# Reading a nanobody interface, swap by swap

The starting design is a nanobody modelled against a putative pterin-4-alpha-carbinolamine dehydratase, with all three CDR loops at the interface.

Target: MATQTPEPQSPETLTKKKCEPCEGGVDPYTREQSEAQLKNLPGWKLTDDGQRIRKQWTVKDFMAGMDFFNKCAEVAEADGHHPDLHIEGYRNASVELWTHAIGGLSENDFILAAKIDQLPIETKE

Starting nanobody: QVQLQESGGGLVQAGGSLRLSCAVSGITSPILLTYWYRQAPGKQRELVAIILLDGSTNYADSAKGRFTISRDNTKNTVYLQMDNLKPEDTAVYYCNALADGAEYWGQGTQVTVSS

Computed backbone of the complex, before any changes:
């Protein structure tokens, strides 16, 4: 039997969407659905457990990372969906996304990833 | 060449209203975020309001209930409606846009609220 995989959304489509509250009415993305969507989100990678997506940058300096994360915070507050933000080793900035209410990935995580990709960031390379 | 042009500033009596516009030209990508900032003499620039491409908004506490940010995607223009203006709202107002990994600023428009 052939199975239909939901069509992955473009970054343009994702950035136009509002994050919706995700409380018990939505199944998490499967690994297959997540991998398909990630083809449109370069640099975002699925964690080994399939429950989170993560992207990282080597920023120019610590303040470049902080400036970038302040912009991430502004998007997150406006959308009502919040990432995990990490700066490690001075210049290794990373963003991790997941939906706590469902213990996995929702459309909101991919929406926010696409929006974060449009934010300016000063990188080392 | 992306350019942001603010307009709509001026002198207004306390309690009055102004509508600021930020027109964006020269851009081929959708604008993810547009901000209004303001800077009064001798003070740091402060955030006033944010609007996202999806229409989501957020406001500084000083603006809530009095200011409304909106956008017209057909004109590539963002507005700040300022009602019940107070002398402490006197500042240069700047628009700032984030798109395609870059940040763009306008030159600012003066708002002066007389008591």
């Amino acid at each position: 039997m052939a199975t239909q995989t939901p069509e992955p959304q473009s970054p343009e489509t994702l950035t136009k969407k509002k994050c919706e509250p995700c409380e018990g009415g939505v199944d998490p993305y499967t690994r297959e659905q997540s991998e398909a969507q990630l083809k449109n989100l370069p640099g975002w990678k699925l964690t080994d457990d399939g429950q989170r997506i993560r992207k990282q940058w080597t920023v120019k300096d610590f303040m470049a990372g902080m400036d970038f994360f302040n912009k991430c915070a502004e998007v997150a507050e406006a959308d009502g969906h919040h990432p995990d933000l990490h700066i490690e080793g001075y210049r290794n900035a990373s963003v991790e996304l997941w939906t706590h209410a469902i213990g996995g990935l929702s459309e909101n995580d991919f929406i926010l990833a696409a929006k974060i990709d449009q934010l300016p960031i000063e990188t080392k390379e | 060449q992306v350019q942001l042009q603010e307009s709509g500033g001026g002198l207004v009596q306390a309690g009055g209203s102004l509508r600021l516009s930020c027109a964006v030209s020269g851009i081929t990508s959708p604008i993810l975020l547009t901000y209004w900032y303001r800077q009064a003499p001798g003070k740091q620039r402060e955030l006033v309001a944010i609007i996202l491409l999806d229409g989501s908004t957020n406001y500084a506490d000083s603006a809530k209930g009095r200011f409304t940010i909106s956008r017209d995607n057909t004109k590539n223009t963002v507005y700040l409606q300022m009602d019940n203006l107070k002398p402490e709202d006197t500042a240069v107002y700047y628009c700032n846009a984030l798109a395609d990994g870059a940040e763009y600023w306008g030159q600012g428009t003066q708002v002066t609220v007389s008591s």

Numbering is sequential along each chain, with no antibody scheme. CDR1 and CDR2 lie against the target's helical E74, V75 and A78. CDR2 also reaches the target's K16, K17 and K18, while CDR1's L32 rests on target K115 and Q118. CDR3 meets target K71, Q118 and P120.

Every structure and binding change here comes from computation, unconfirmed by measurement. Each design makes swaps in the incumbent, the best nanobody so far.

## CDR1 and CDR2 along the helices

If we introduce S56G, should we expect improvement? Yes, the prediction improves, and the swap stays. This CDR2 serine sits against target A78 and hydrogen-bonds to target D79, whereas glycine only grazes them. Perhaps backbone freedom is worth more here than the hydrogen bond.

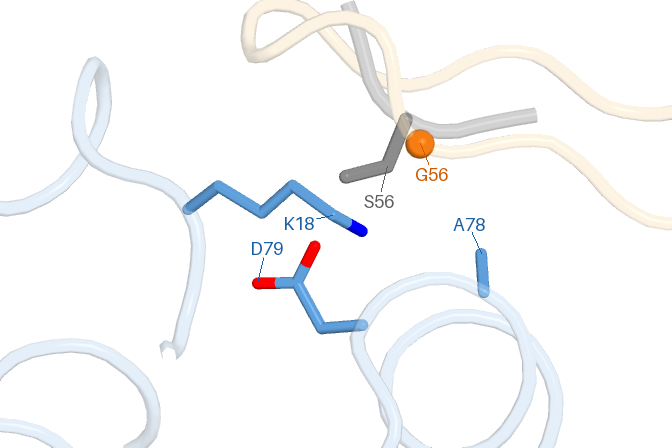
S56G beside target K18, A78 and D79, with the old side chain gray, the new one orange and target residues blue. Here and below, any dashes link polar atoms that lie close in one sampled model; the text counts only contacts that most of the models share.

Does L32Y gain or lose affinity? It loses a great deal of predicted affinity and is dropped. Leucine nestles against target K115 and Q118, but with tyrosine no reliable pose emerges. The ring may be too bulky.

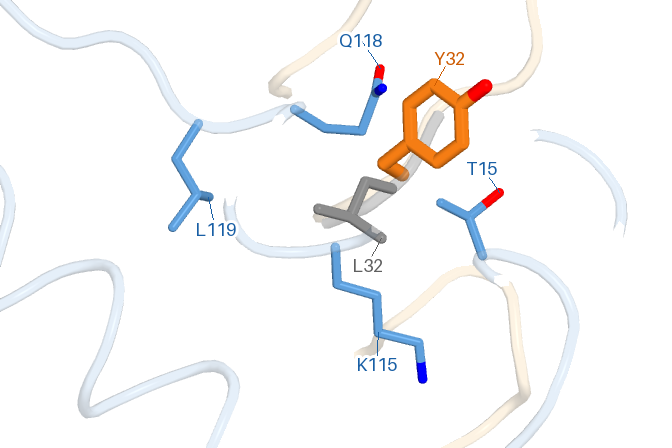
L32Y with target T15, K115, Q118 and L119.

With T57W, is the complex more or less stable? About equally stable in the model, so threonine remains. Both residues merely brush target A78 from CDR2, and the larger side chain finds nothing new to hold.

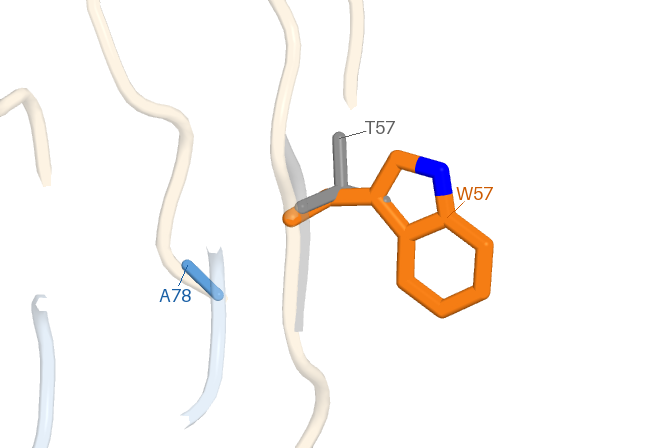
T57W with target A78.

What is the call on Y35L: keep, cut or indifferent? Keep, as predicted binding improves. CDR1's tyrosine lies against target E74 and hydrogen-bonds to it, while leucine hardly reaches it. The binder's I50 gains target A78 and its L33 loosens from target V75, suggesting that the smaller residue lets the surfaces resettle.

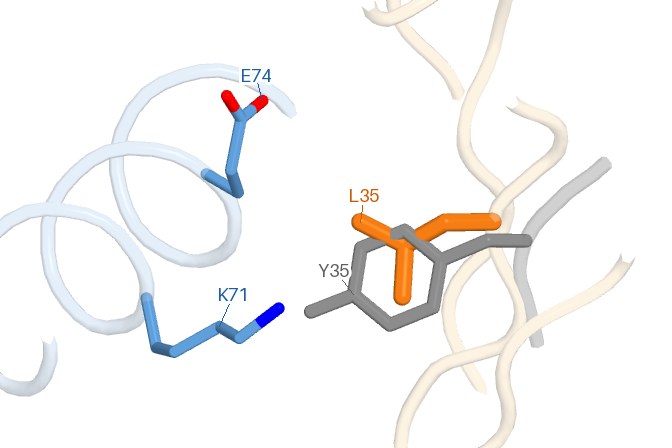
Y35L with target K71 and E74.

## The lysine loop and the Q118 edge

Does D54S+G101R damage binding? No, computed binding improves, and both swaps carry forward. Aspartate 54 forms a salt bridge with target K115 but sits near the like-charged target D79. Serine hydrogen-bonds to K115 without that repulsion and lies along target K16, K17 and K18. In CDR3, arginine keeps glycine's backbone bond to target Q118 and adds a hydrogen bond to target D117's backbone. This design alone cannot divide the credit.

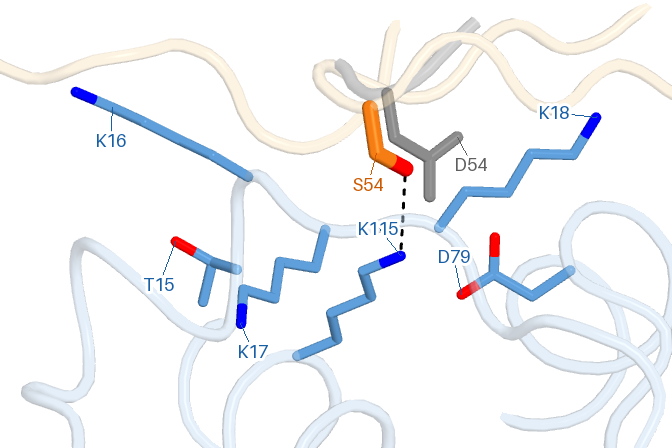
D54S with target T15, K16, K17, K18, D79 and K115.

Would D100L be a step backward? Yes, a large one by prediction, and it is discarded. CDR3's aspartate has a backbone hydrogen bond to target Q118, and leucine leaves the pose uncertain. Since leucine has the same backbone, a polar side chain may help shape or solvate the loop.

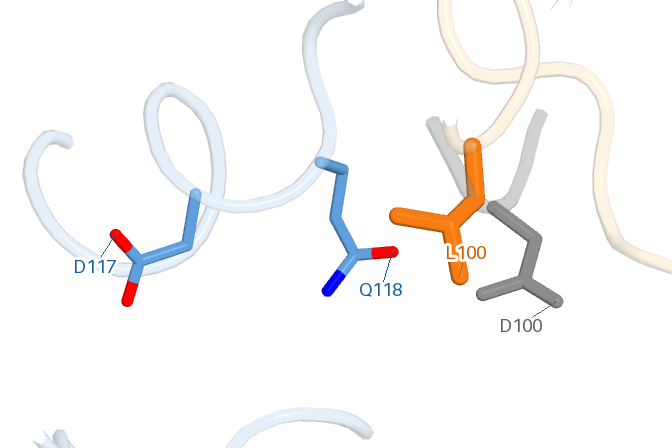
D100L with target D117 and Q118.

Should we expect S54V to help? No, expect a steep decline, so serine stays. Valine still touches target K16 and K17 but loses K18, and its hydrogen bond to target K115 involves backbone. A branched, nonpolar group seems ill suited to these charged neighbours.

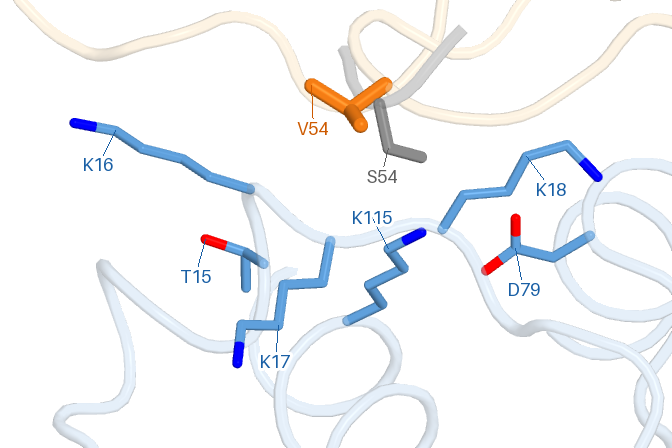
S54V with target T15, K16, K17, K18, D79 and K115.

## The helical face and its borders

Does L52I+N58R gain or lose affinity? Neither: predicted affinity is about level, and the incumbent stands. Isoleucine keeps target V75 and A78 while trading D79 for K115. Arginine leaves target A78 to lie on E77 and form a salt bridge with E74. An exposed charge pair can bring little net benefit, or the swaps may offset each other.

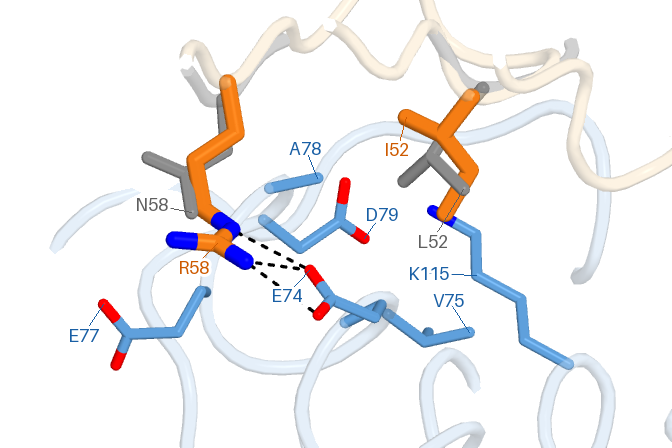
L52I+N58R with target E74, V75, E77, A78, D79 and K115.

Would L32Y+N58R make the complex more or less stable? Much less stable, the model says, and neither is kept. Arginine again pairs with target E74, but tyrosine gives up leucine's contacts with target K115 and L119 and picks up T15. Its poor showing alone makes tyrosine the likelier cause.

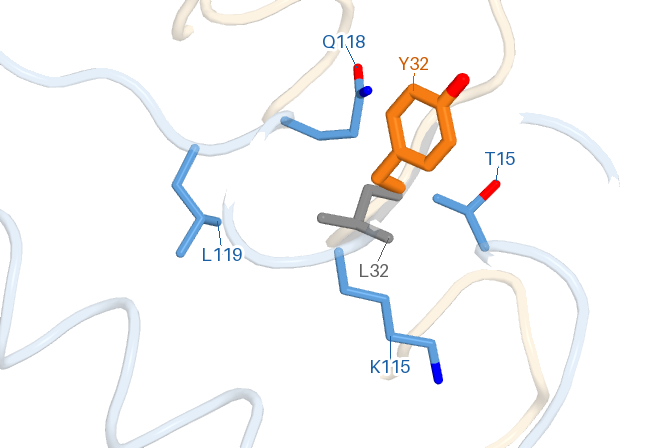
L32Y with target T15, K115, Q118 and L119.

Keep, cut or indifferent on S54T? Cut, because predicted binding falls sharply. Threonine retains serine's contacts with the target's lysine loop and its hydrogen bond to K115, though the binder's N58 slips off target A78. These contacts hardly explain the size of the loss. Taken with valine, it suggests that branching next to the backbone fits badly here.

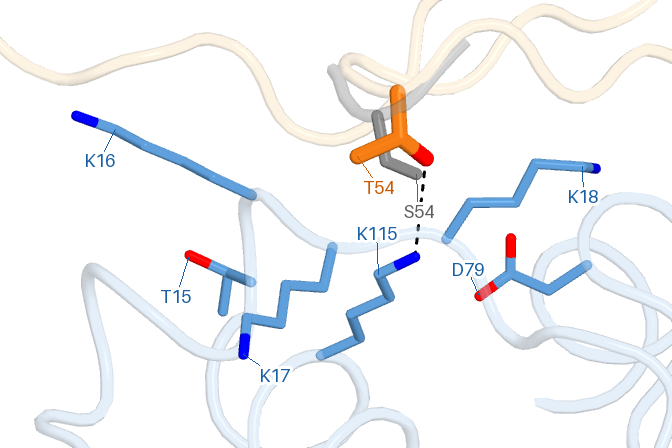
S54T with target T15, K16, K17, K18, D79 and K115.

Does L33P harm binding? It does, severely in the prediction, and is rejected. Leucine only skims target V75, yet proline leaves no dependable pose. Proline restricts the backbone and lacks an amide hydrogen, so it may distort CDR1.

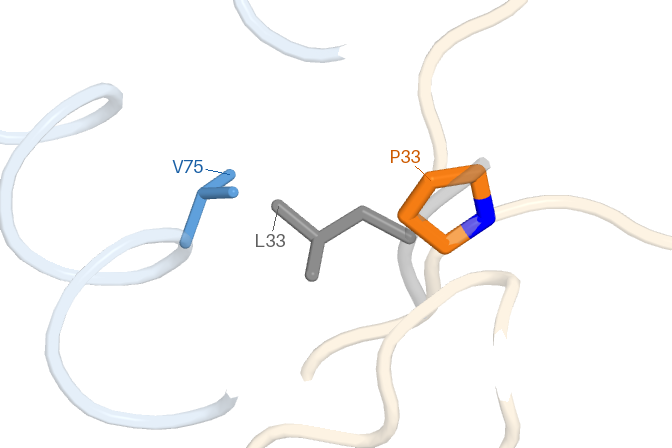
L33P, laid onto the earlier design's pose, with target V75.

Is L52A a step backward? Yes, computed binding worsens, and leucine stays. Leucine covers target V75, A78 and D79, while alanine loses V75 and scarcely reaches the others. The binder's L33 and L35 gain contacts on that helix, apparently too little to replace the missing hydrophobic bulk.

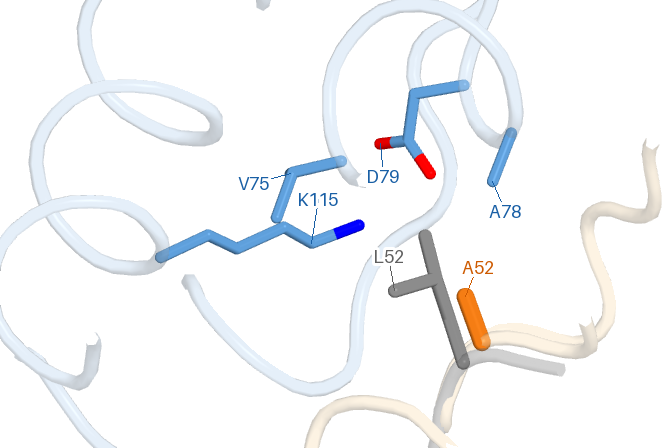
L52A with target V75, A78, D79 and K115.

## Across the three loops

If we introduce L32I+E103P, should the binder improve? No, a large decline is predicted, and both are dropped. Like tyrosine, isoleucine exchanges target K115 and L119 for T15. Proline loses glutamate's faint contact with target K71 and P120 and could also strain CDR3. Either swap might be responsible.

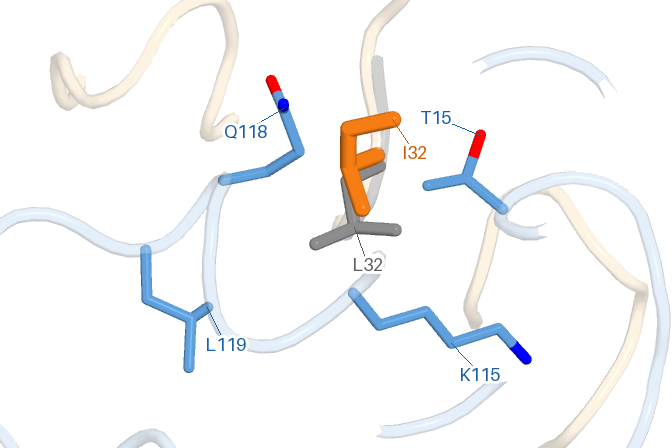
L32I with target T15, K115, Q118 and L119.

Does L33M+L52V+E103D gain or lose affinity? It loses heavily in the model, leaving the incumbent in place. The original residues meet target V75 (from 33), V75, A78 and D79 (from 52) and, lightly, K71 and P120 (from 103). Shortening 52 and 103 could weaken those contacts, but without a trustworthy pose the cause stays open.

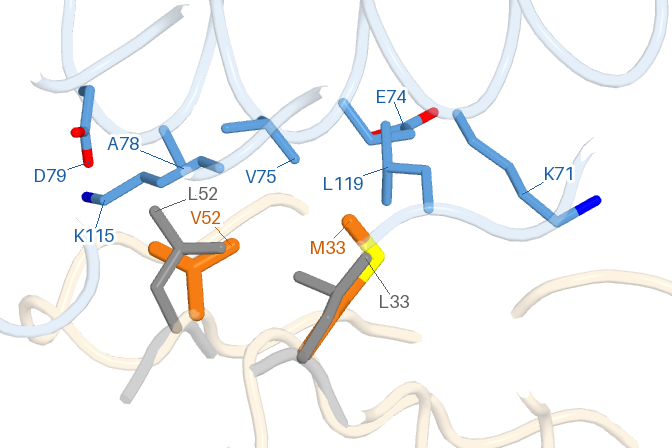
L52V and L33M with target K71, E74, V75, A78, D79, K115 and L119.

With P30D+L53F+D100N, is the complex more or less stable? More stable by prediction, and all three carry forward. Proline 30 has no lasting target contact, whereas aspartate forms a salt bridge with target K16. Phenylalanine takes over leucine's place against that lysine. Asparagine keeps position 100 polar, though it only brushes target Q118. Offering K16 both a countercharge and a ring is plausibly useful, but no swap is tested alone.

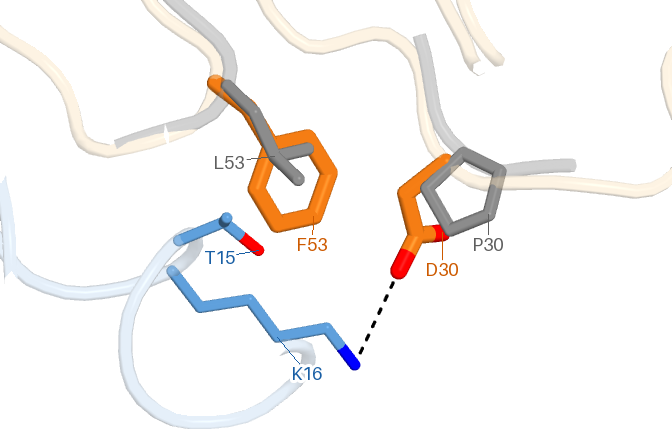
L53F and P30D with target T15 and K16.

What is the call on L32D+S54E+G56R? Cut, since predicted binding is far worse and no convincing pose forms. The swaps replace leucine's packing on target K115 and L119, serine's hydrogen bonds to target K17 and K115, and the tiny glycine beside target A78. Any could be at fault, and acids near the target's lysines evidently do not guarantee a better prediction.

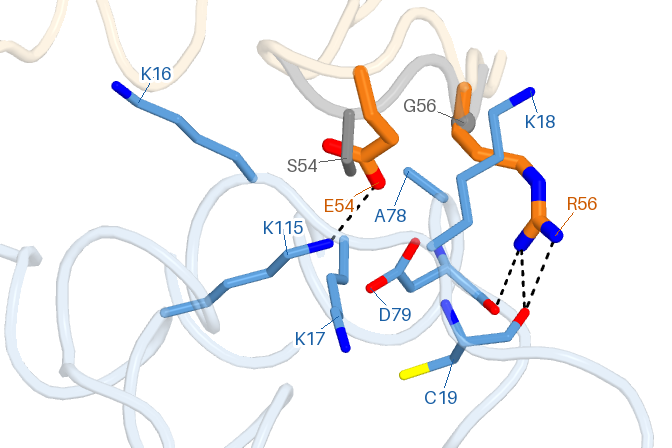
S54E and G56R with target K16, K17, K18, C19, A78, D79 and K115.

Does L33A+L98V damage binding? No, modelled binding improves, and both are adopted. Alanine gives up slight contacts with target V75 and L119. Valine rests on target L119, where leucine lay on K71 and P120. The binder's Y37 and N96 now hydrogen-bond to target K71, and its L47 reaches target E74. Together, the smaller side chains may let the framework approach more closely.

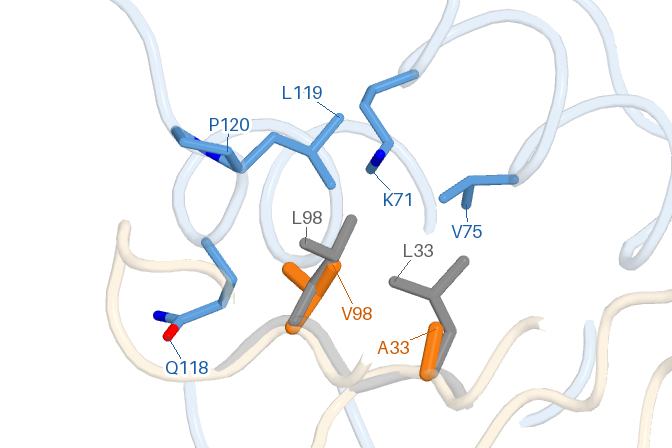
L98V and L33A with target K71, V75, Q118, L119 and P120.

Would R101G be a step backward? No, the prediction more or less stands still, and arginine remains. Glycine loses the hydrogen bond to target D117 and the packing on Q118, but escapes the nearby positive charge of target K55 and keeps the backbone bond to Q118. The arginine seems dispensable, hinting that D54S drove their earlier joint gain.

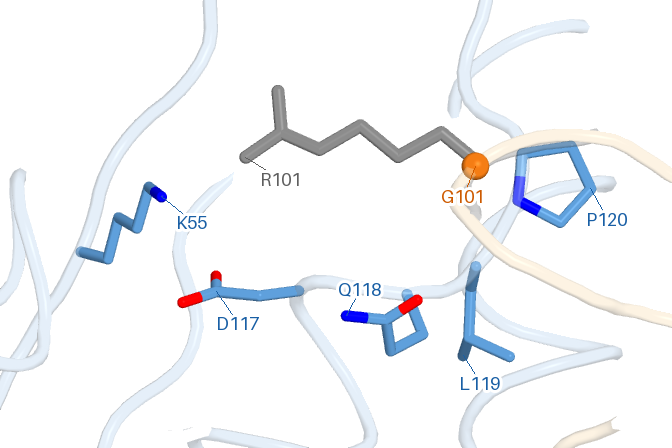
R101G with target K55, D117, Q118, L119 and P120.

## What this target wants

The best design carries P30D+L33A+Y35L+L53F+D54S+S56G+L98V+D100N+G101R. It is predicted to bind far better than the start, with a confidently modelled interface.

Its sequence: QVQLQESGGGLVQAGGSLRLSCAVSGITSDILATLWYRQAPGKQRELVAIILFSGGTNYADSAKGRFTISRDNTKNTVYLQMDNLKPEDTAVYYCNAVANRAEYWGQGTQVTVSS

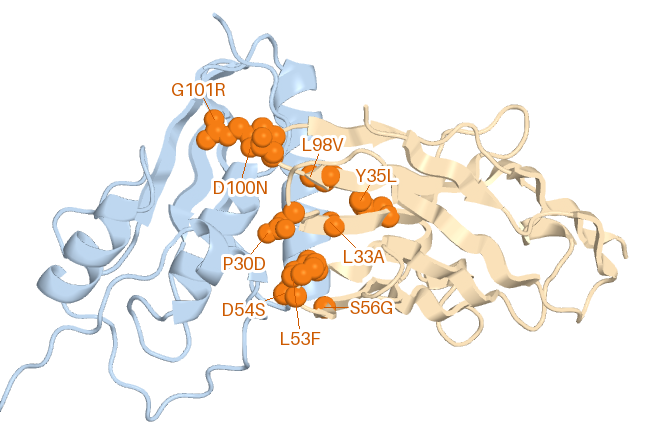
The final complex, with the target pale blue, the binder pale orange and side chains that differ from the start as orange spheres.

At the target's lysine loop and K115, the predictions favor a small, unbranched hydrogen-bonding residue at binder position 54, with glycine at 56. The binder's D30 and F53, favored as part of a group, engage target K16.

On the helices, they favor leucine at 32 against target K115 and Q118, and a leucine-sized hydrophobe at 52 over target V75 and A78. Leucine is preferred to tyrosine at 35, and smaller residues at 33 and 98 are favored as a pair. In that arrangement, the binder's Y37, N96 and E103 give target K71 polar partners. Beside target Q118, position 100 appears to need a polar side chain, while 101 seems to contribute mainly its backbone.

The predictions argue against tyrosine at 32, proline at 33, alanine at 52, valine or threonine at 54, and leucine at 100. They also caution against judging by added bonds alone, since designs here shed a hydrogen bond and advance, or gain a salt bridge and do not.